The target is a virulence protein from Piscirickettsia salmonis.

Target sequence: MDIKRIDHIVLTVKDIDVTLDFYTGVLGMEAATITRKNSVRDMQVLKFGNQRMNLHEYGNERQPNAAQALPGSQDLCFVVDVSIDNVIARLEKLNIKIEFGPVIIPGAVGQMESVFIRDPRCEPWSAKHGVSRPR

Starting nanobody, numbered sequentially along the chain: DVQLVESGGGVVQPGGSLRLSCVASGYISGIAAMGWYRQAPGKEREKVAHIWTDGTIFYADSAKGRFTISRDESKNTVYLQMNSLRPEDTAAYYCRAVNFQASRSYWGQGTLVTVSS

Predicted starting complex, target first:
Amino acid sequence: MDIKRIDHIVLTVKDIDVTLDFYTGVLGMEAATITRKNSVRDMQVLKFGNQRMNLHEYGNERQPNAAQALPGSQDLCFVVDVSIDNVIARLEKLNIKIEFGPVIIPGAVGQMESVFIRDPRCEPWSAKHGVSRPR
Amino acid sequence: DVQLVESGGGVVQPGGSLRLSCVASGYISGIAAMGWYRQAPGKEREKVAHIWTDGTIFYADSAKGRFTISRDESKNTVYLQMNSLRPEDTAAYYCRAVNFQASRSYWGQGTLVTVSS
């Protein structure tokens, strides 16, 4: 058995609409809805490349889910195809605080230039994400 | 907190136009985007258009080519110019503002748009 890739992950979030606006407007992901045959609710998703993130609303999570599905429990690194200077400029224009960086860190394929931001959070939790460009 | 007040709704014939206004007041310094949602009777609320603080604009497919969102920063006001109105545009229209740092959306009370002959 050879695992090829992560197909998707699940994020538990406080507010789906705020989360959709963040990932689509700030990070350029595509929002979509997935209808499932045996489900009363459509699932909100964020698509990018050949992957996606599925959204669960905190307190109304679809089962089965993580044993402790808490908002802000993820730390993800997204790879982008623009310079980190362009990423910084966009984040500043959108009033998004850069928590850390730019810095050089090792990624899965090689060295990356990265900045770190937080997505919308349920207090006291927020997810910290890296936004990284390969060097 | 942030207060949003919509105006400009009304009754108009098919093919007509309306301009909605949304004035924001209060603690507005952290707002990253403002925009419009609508809700027809018996339907879910849906996004219509958003404008971001960097000037980036999103339109839903139902709004493209007919609606224009704009912002007057000096008045903290966002406008929705709605042209070529159709009966299916009949809904309550709500202004929304979002602050990512506070993880909050703020909503107006809505303004009714009715498109009928």

Every structure and every change in binding described here is a computed prediction, not a measurement.

## Mutant 1: A32D and R104L

Does the A32D, R104L mutant bind less well than its parent, the starting nanobody? Yes, less well, by prediction. A32 in CDR1 only grazes target L94, and R104 in CDR3 grazes target V18. The mutant has no reliable pose. A carboxylate beside a leucine may be costly, but the two edits cannot be separated. The parent stays.

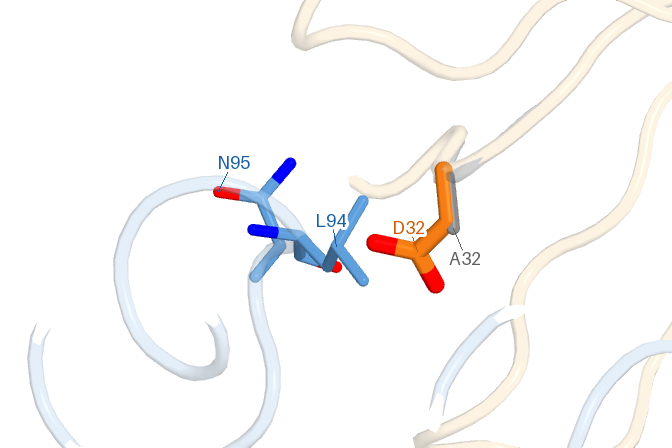
A32D, laid onto the parent's pose near target L94 and N95, with the old side chain gray, the new one orange and the target blue. Each close-up shows one of several predicted models, with close polar atoms joined by dashes; the description keeps to bonds found in a majority of the models.

## Mutant 2: R96E

Is there any binding benefit from R96E? None; it is a predicted liability and is dropped. R96 in CDR3 rests against target D17 and forms a salt bridge with target D21. With glutamate, no convincing pose emerges, probably because a negative charge now faces two aspartates.

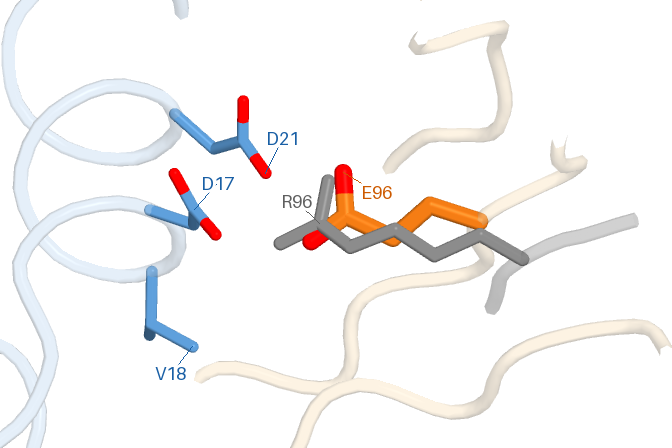
R96E with target D17, V18 and D21.

## Mutant 3: D54W

Does D54W bring about stronger binding? No, predicted binding roughly matches the parent's. D54 in CDR2 pairs with target R90 and lies against target K93 and L94. Tryptophan gives up the salt bridge and covers target G25 and L94, while the binder's W52 loses L94 and its T53 loses a hydrogen bond to K93's backbone. New packing may just offset these losses. The edit is not kept.

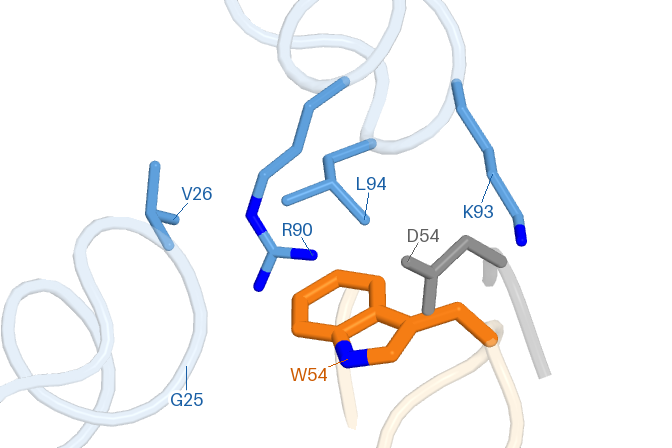
D54W with target G25, V26, R90, K93 and L94.

## Mutant 4: I31Q

After I31Q, does the nanobody bind more or less avidly? Apparently neither; modelled binding is about unchanged. I31 in CDR1 brushes target N95. Q31 hydrogen-bonds to it through the backbone, which needs no particular side chain, and the binder's V98 loses contact with target V18. The parent stays.

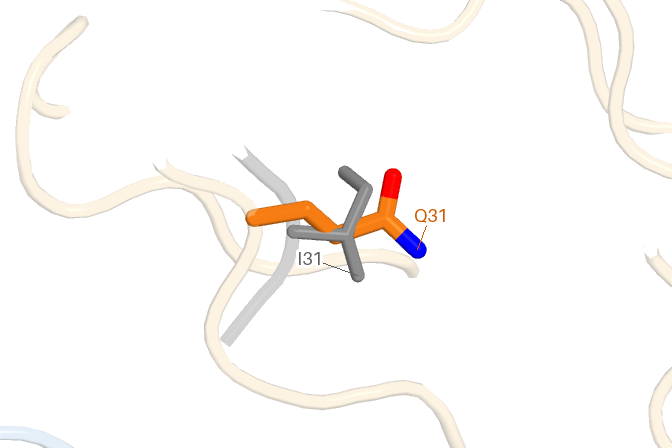
I31Q, with no target residue near enough to draw.

## Mutant 5: W52H and T53S

Does the W52H, T53S mutant bind less well than the parent? Yes, it is predicted to, and it is dropped. In CDR2, W52 spreads over target D21, G25 and L94, while T53 hydrogen-bonds to the backbone of target K93. The mutant cannot be placed with confidence. A smaller, more polar histidine may cover this patch poorly, though the serine could contribute too.

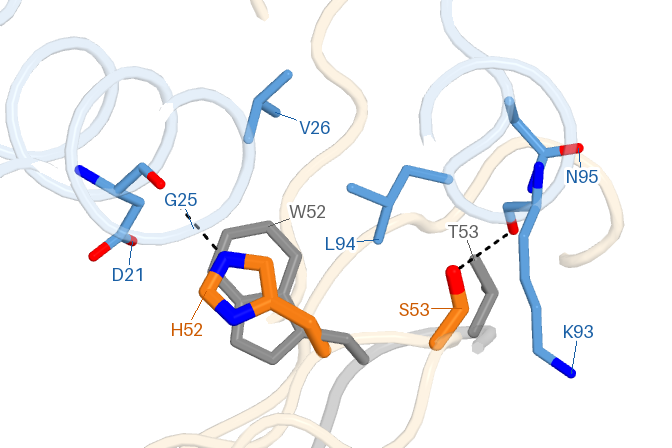
W52H and T53S with target D21, G25, K93 and L94.

## Mutant 6: W52Y and F100Y

Do W52Y and F100Y offer any binding benefit? None; the pair is a computed liability. F100 in CDR3 nestles among target V18, D21, F22, V26 and I96, a mostly hydrophobic pocket. With two tyrosines, the pose is uncertain. A hydroxyl may suit that pocket badly, or tyrosine may not replace W52's broader ring. Neither edit is kept.

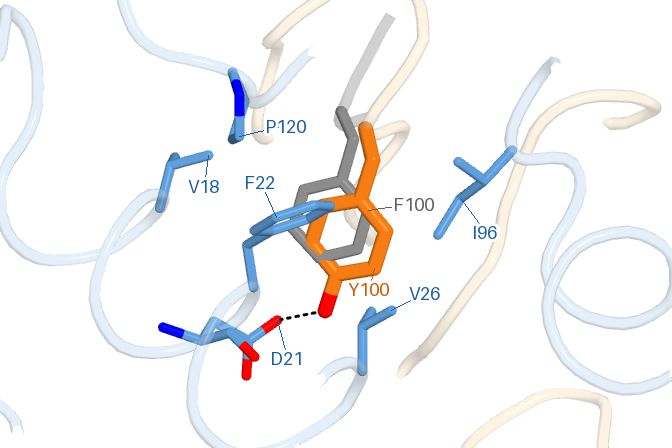
F100Y with target V18, D21, F22, V26, I96 and P120.

## Mutant 7: T56R

Does T56R bring about stronger binding? Yes, stronger binding is predicted. T56 in CDR2 hardly reaches target R90. The longer arginine hydrogen-bonds to the backbone of target G25. It also puts a positive charge near R90, and the binder's D54 loses its salt bridge to that residue, so the new bond seems to outweigh both costs. This mutant becomes the parent.

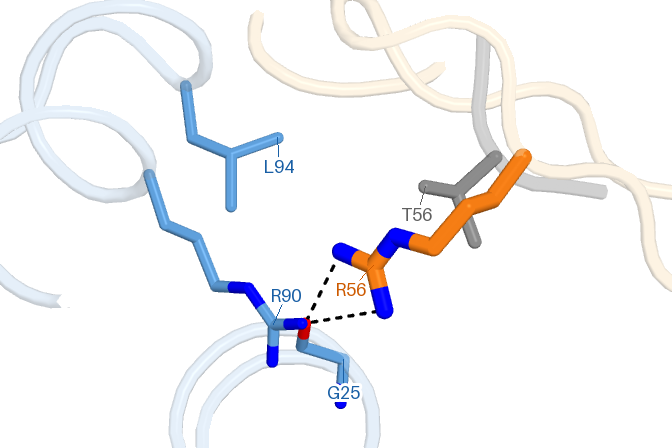
T56R with target G25, R90 and L94.

## Mutant 8: A32L and T53S

After A32L and T53S, is binding more or less avid? Much less avid, the prediction suggests. In the parent, A32 sits at the edge of target L94 and T53 bonds to target K93's backbone; the mutant finds no dependable pose. Leucine may crowd a spot sized for alanine, but T53S also appeared in mutant 5, which fell behind. Both edits are discarded.

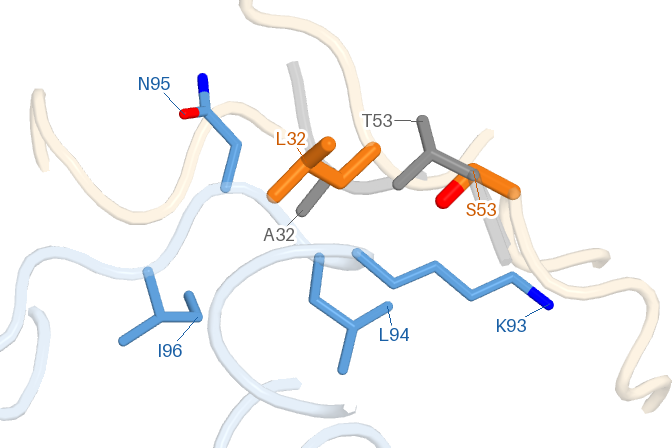
T53S and A32L with target K93, L94, N95 and I96.

## Mutant 9: F100T and Q101W

Does the F100T, Q101W mutant bind less well than the parent? Yes, far less well in the model. F100 fills the hydrophobic pocket, and its CDR3 neighbor Q101 leans on target K97. No trustworthy pose survives the edits. Threonine probably leaves the pocket underfilled, although the bulky tryptophan could also interfere. The parent stays.

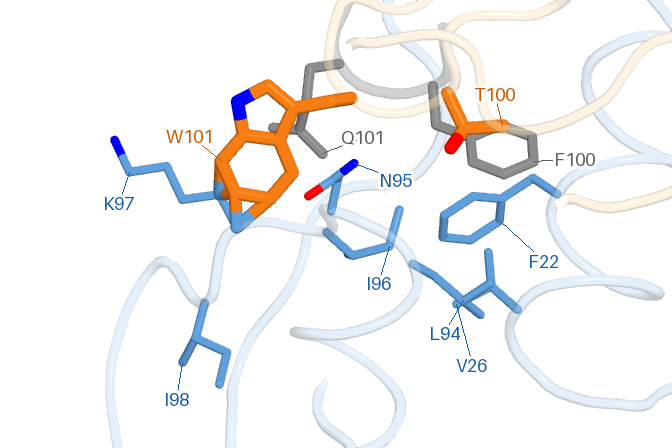
F100T and Q101W with target F22, V26, I96 and K97.

## Mutant 10: A32V and S105R

Is there any binding benefit from A32V with S105R? None; together they are a large predicted liability and are dropped. S105 in CDR3 skims target D15 and V18, and the mutant's pose is unresolved. Arginine would seem to suit a nearby aspartate, so suspicion falls on position 32. All three larger residues tried there accompany a setback, though always alongside another edit.

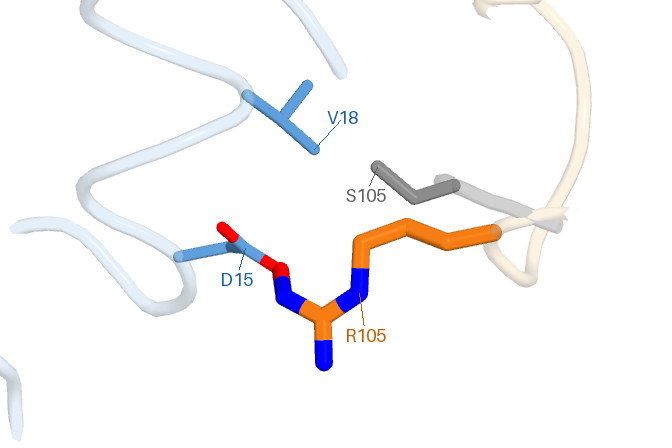
S105R with target D15 and V18.

## Mutant 11: I31L and R104Q

Do I31L and R104Q bring about stronger binding? No, computed binding stays about level. In this parent, I31 already has a backbone hydrogen bond to target N95, and leucine keeps it. Q104 loses arginine's faint contact with target V18. Neither side chain appears to matter much, and the parent stays.

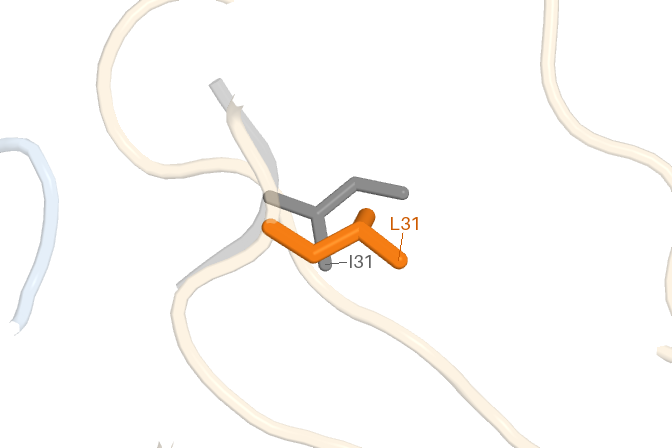
I31L, with no target residue within drawing range.

## Mutant 12: T53E

After T53E, does the nanobody bind more or less avidly? Neither, it seems; the prediction hardly moves. Glutamate loses threonine's hydrogen bond to target K93's backbone and only brushes target K93, L94 and N95. The binder's D54 also slips off L94. The contacts do not explain why this costs so little, but the bond looks dispensable. The edit is not kept.

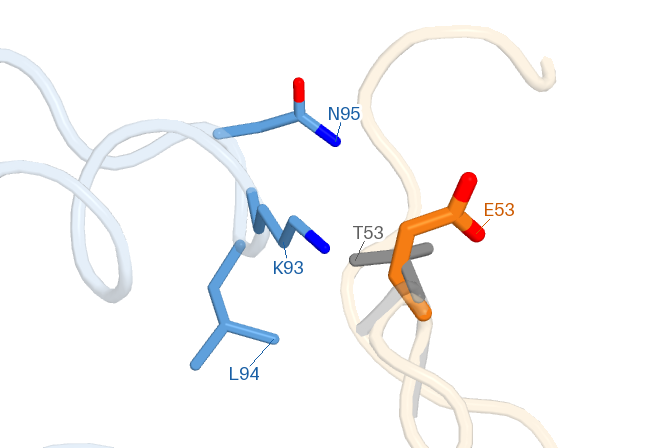
T53E with target K93, L94 and N95.

## Mutant 13: R96M

Does the R96M mutant bind less well than the parent? Yes, less well, by prediction. Methionine is long but uncharged, and the salt bridge to target D21 fades to a glancing contact. Together with R96E, this suggests that the position needs positive charge, not merely length or the absence of an acid. R96 stays.

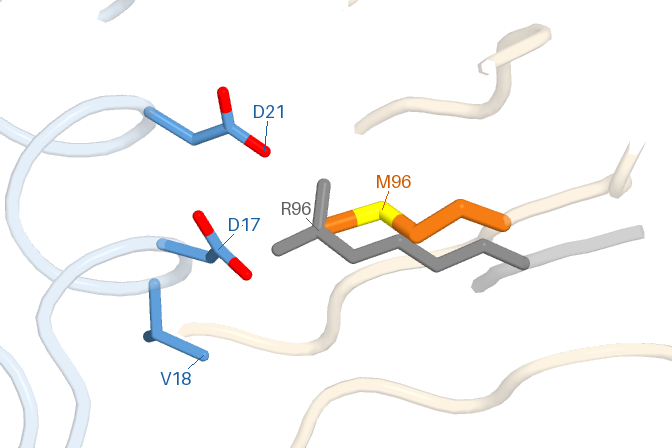
R96M with target D17, V18 and D21.

## Mutant 14: Q101N and S105K

Is there any binding benefit from Q101N with S105K? Yes, a predicted benefit. Where Q101 leaned on target K97, the shorter asparagine hydrogen-bonds to the backbone of target N95 and K97. Where S105 made only light contact, lysine forms salt bridges with target D15 and D17 and lies against target V18.

Elsewhere in the binder, R96 gains a salt bridge to target D17 and F100 reaches target P120, while S29 loses its backbone bond to N95 and V98 leaves V18. Both new side chains plausibly help, but neither is tested alone. This mutant becomes the parent.

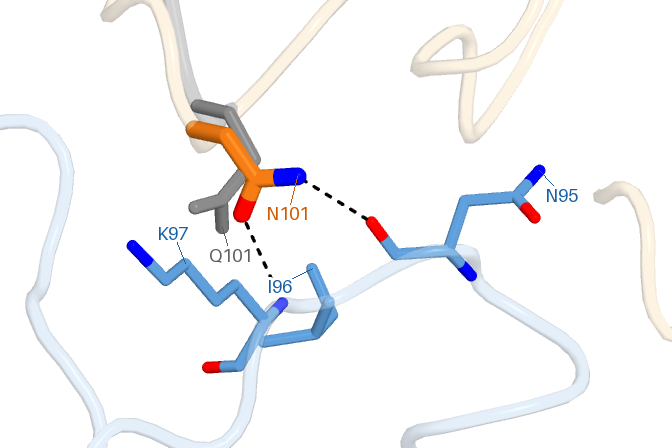
Q101N with target N95, I96 and K97.

## Mutant 15: R104V

Does R104V bring about stronger binding? No, it is expected to bind about as well as the parent. Neither arginine nor valine holds a lasting contact with the target here, which fits the tolerance of glutamine in mutant 11. The edit is not kept.

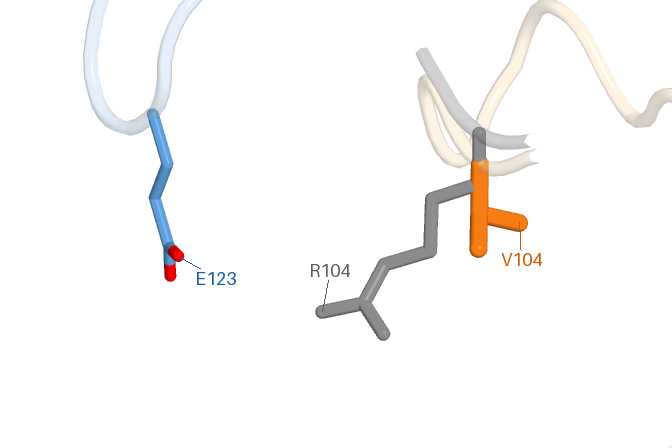
R104V with target E123.

## Mutant 16: N99D and A102R

After N99D and A102R, is binding more or less avid? More avid, according to the prediction. Neither CDR3 position contacts the target consistently, before or after, although the binder's V98 settles back against target V18. The contacts leave the gain largely unexplained. The new charges might steady the loop, or R102 might feel target E123 from a distance. Both edits are kept.

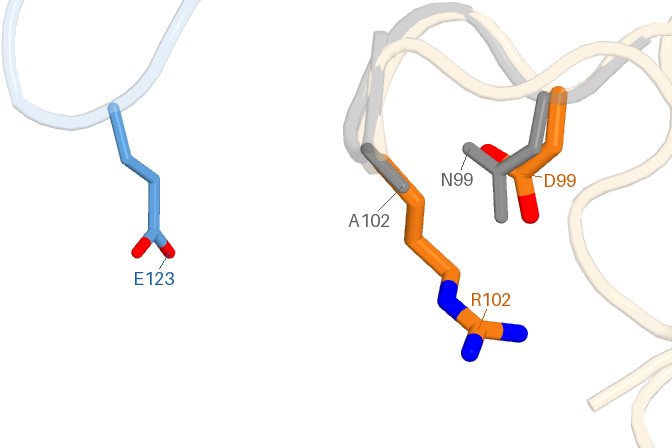
A102R and N99D with target E123.

## What the target wants

The best design is mutant 16, carrying T56R, N99D, Q101N, A102R and S105K. It is predicted to bind far better than the start, with moderate confidence in the modelled interface.

Final sequence: DVQLVESGGGVVQPGGSLRLSCVASGYISGIAAMGWYRQAPGKEREKVAHIWTDGRIFYADSAKGRFTISRDESKNTVYLQMNSLRPEDTAAYYCRAVDFNRSRKYWGQGTLVTVSS

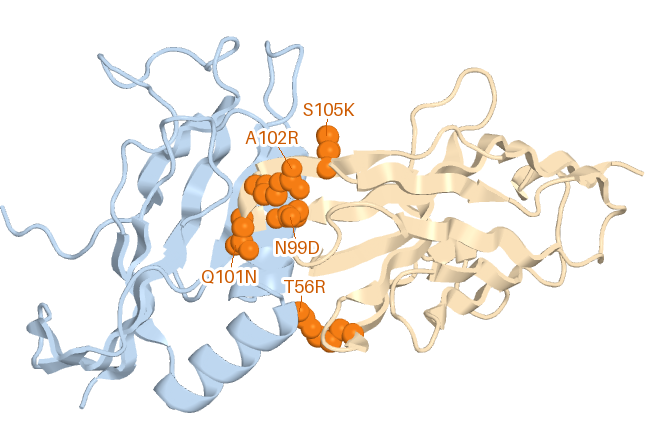
The final complex, with the target pale blue, the binder pale orange and the changed side chains as orange spheres.

The predictions favor positive side chains facing the target's acidic D15, D17 and D21, supplied by the binder's R96, K105 and framework K47. Beside them, they favor the binder's F100 in the pocket around target V18, F22, V26 and I96, and its W52 across target G25 and L94, although both aromatics were only edited in pairs. At the margins, they favor hydrogen-bond donors that reach the target's backbone: the binder's R56 to G25, and its N101 to N95 and K97. D99 and R102 are favored as a pair, for unclear reasons.

Binder positions 31 and 104 tolerate several substitutions, and D54's salt bridge appears expendable. The clearest thing to avoid is removing or reversing the charge at 96. Less certainly, the predictions disfavor enlarging A32, placing serine at 53, and making W52 or F100 smaller or more polar.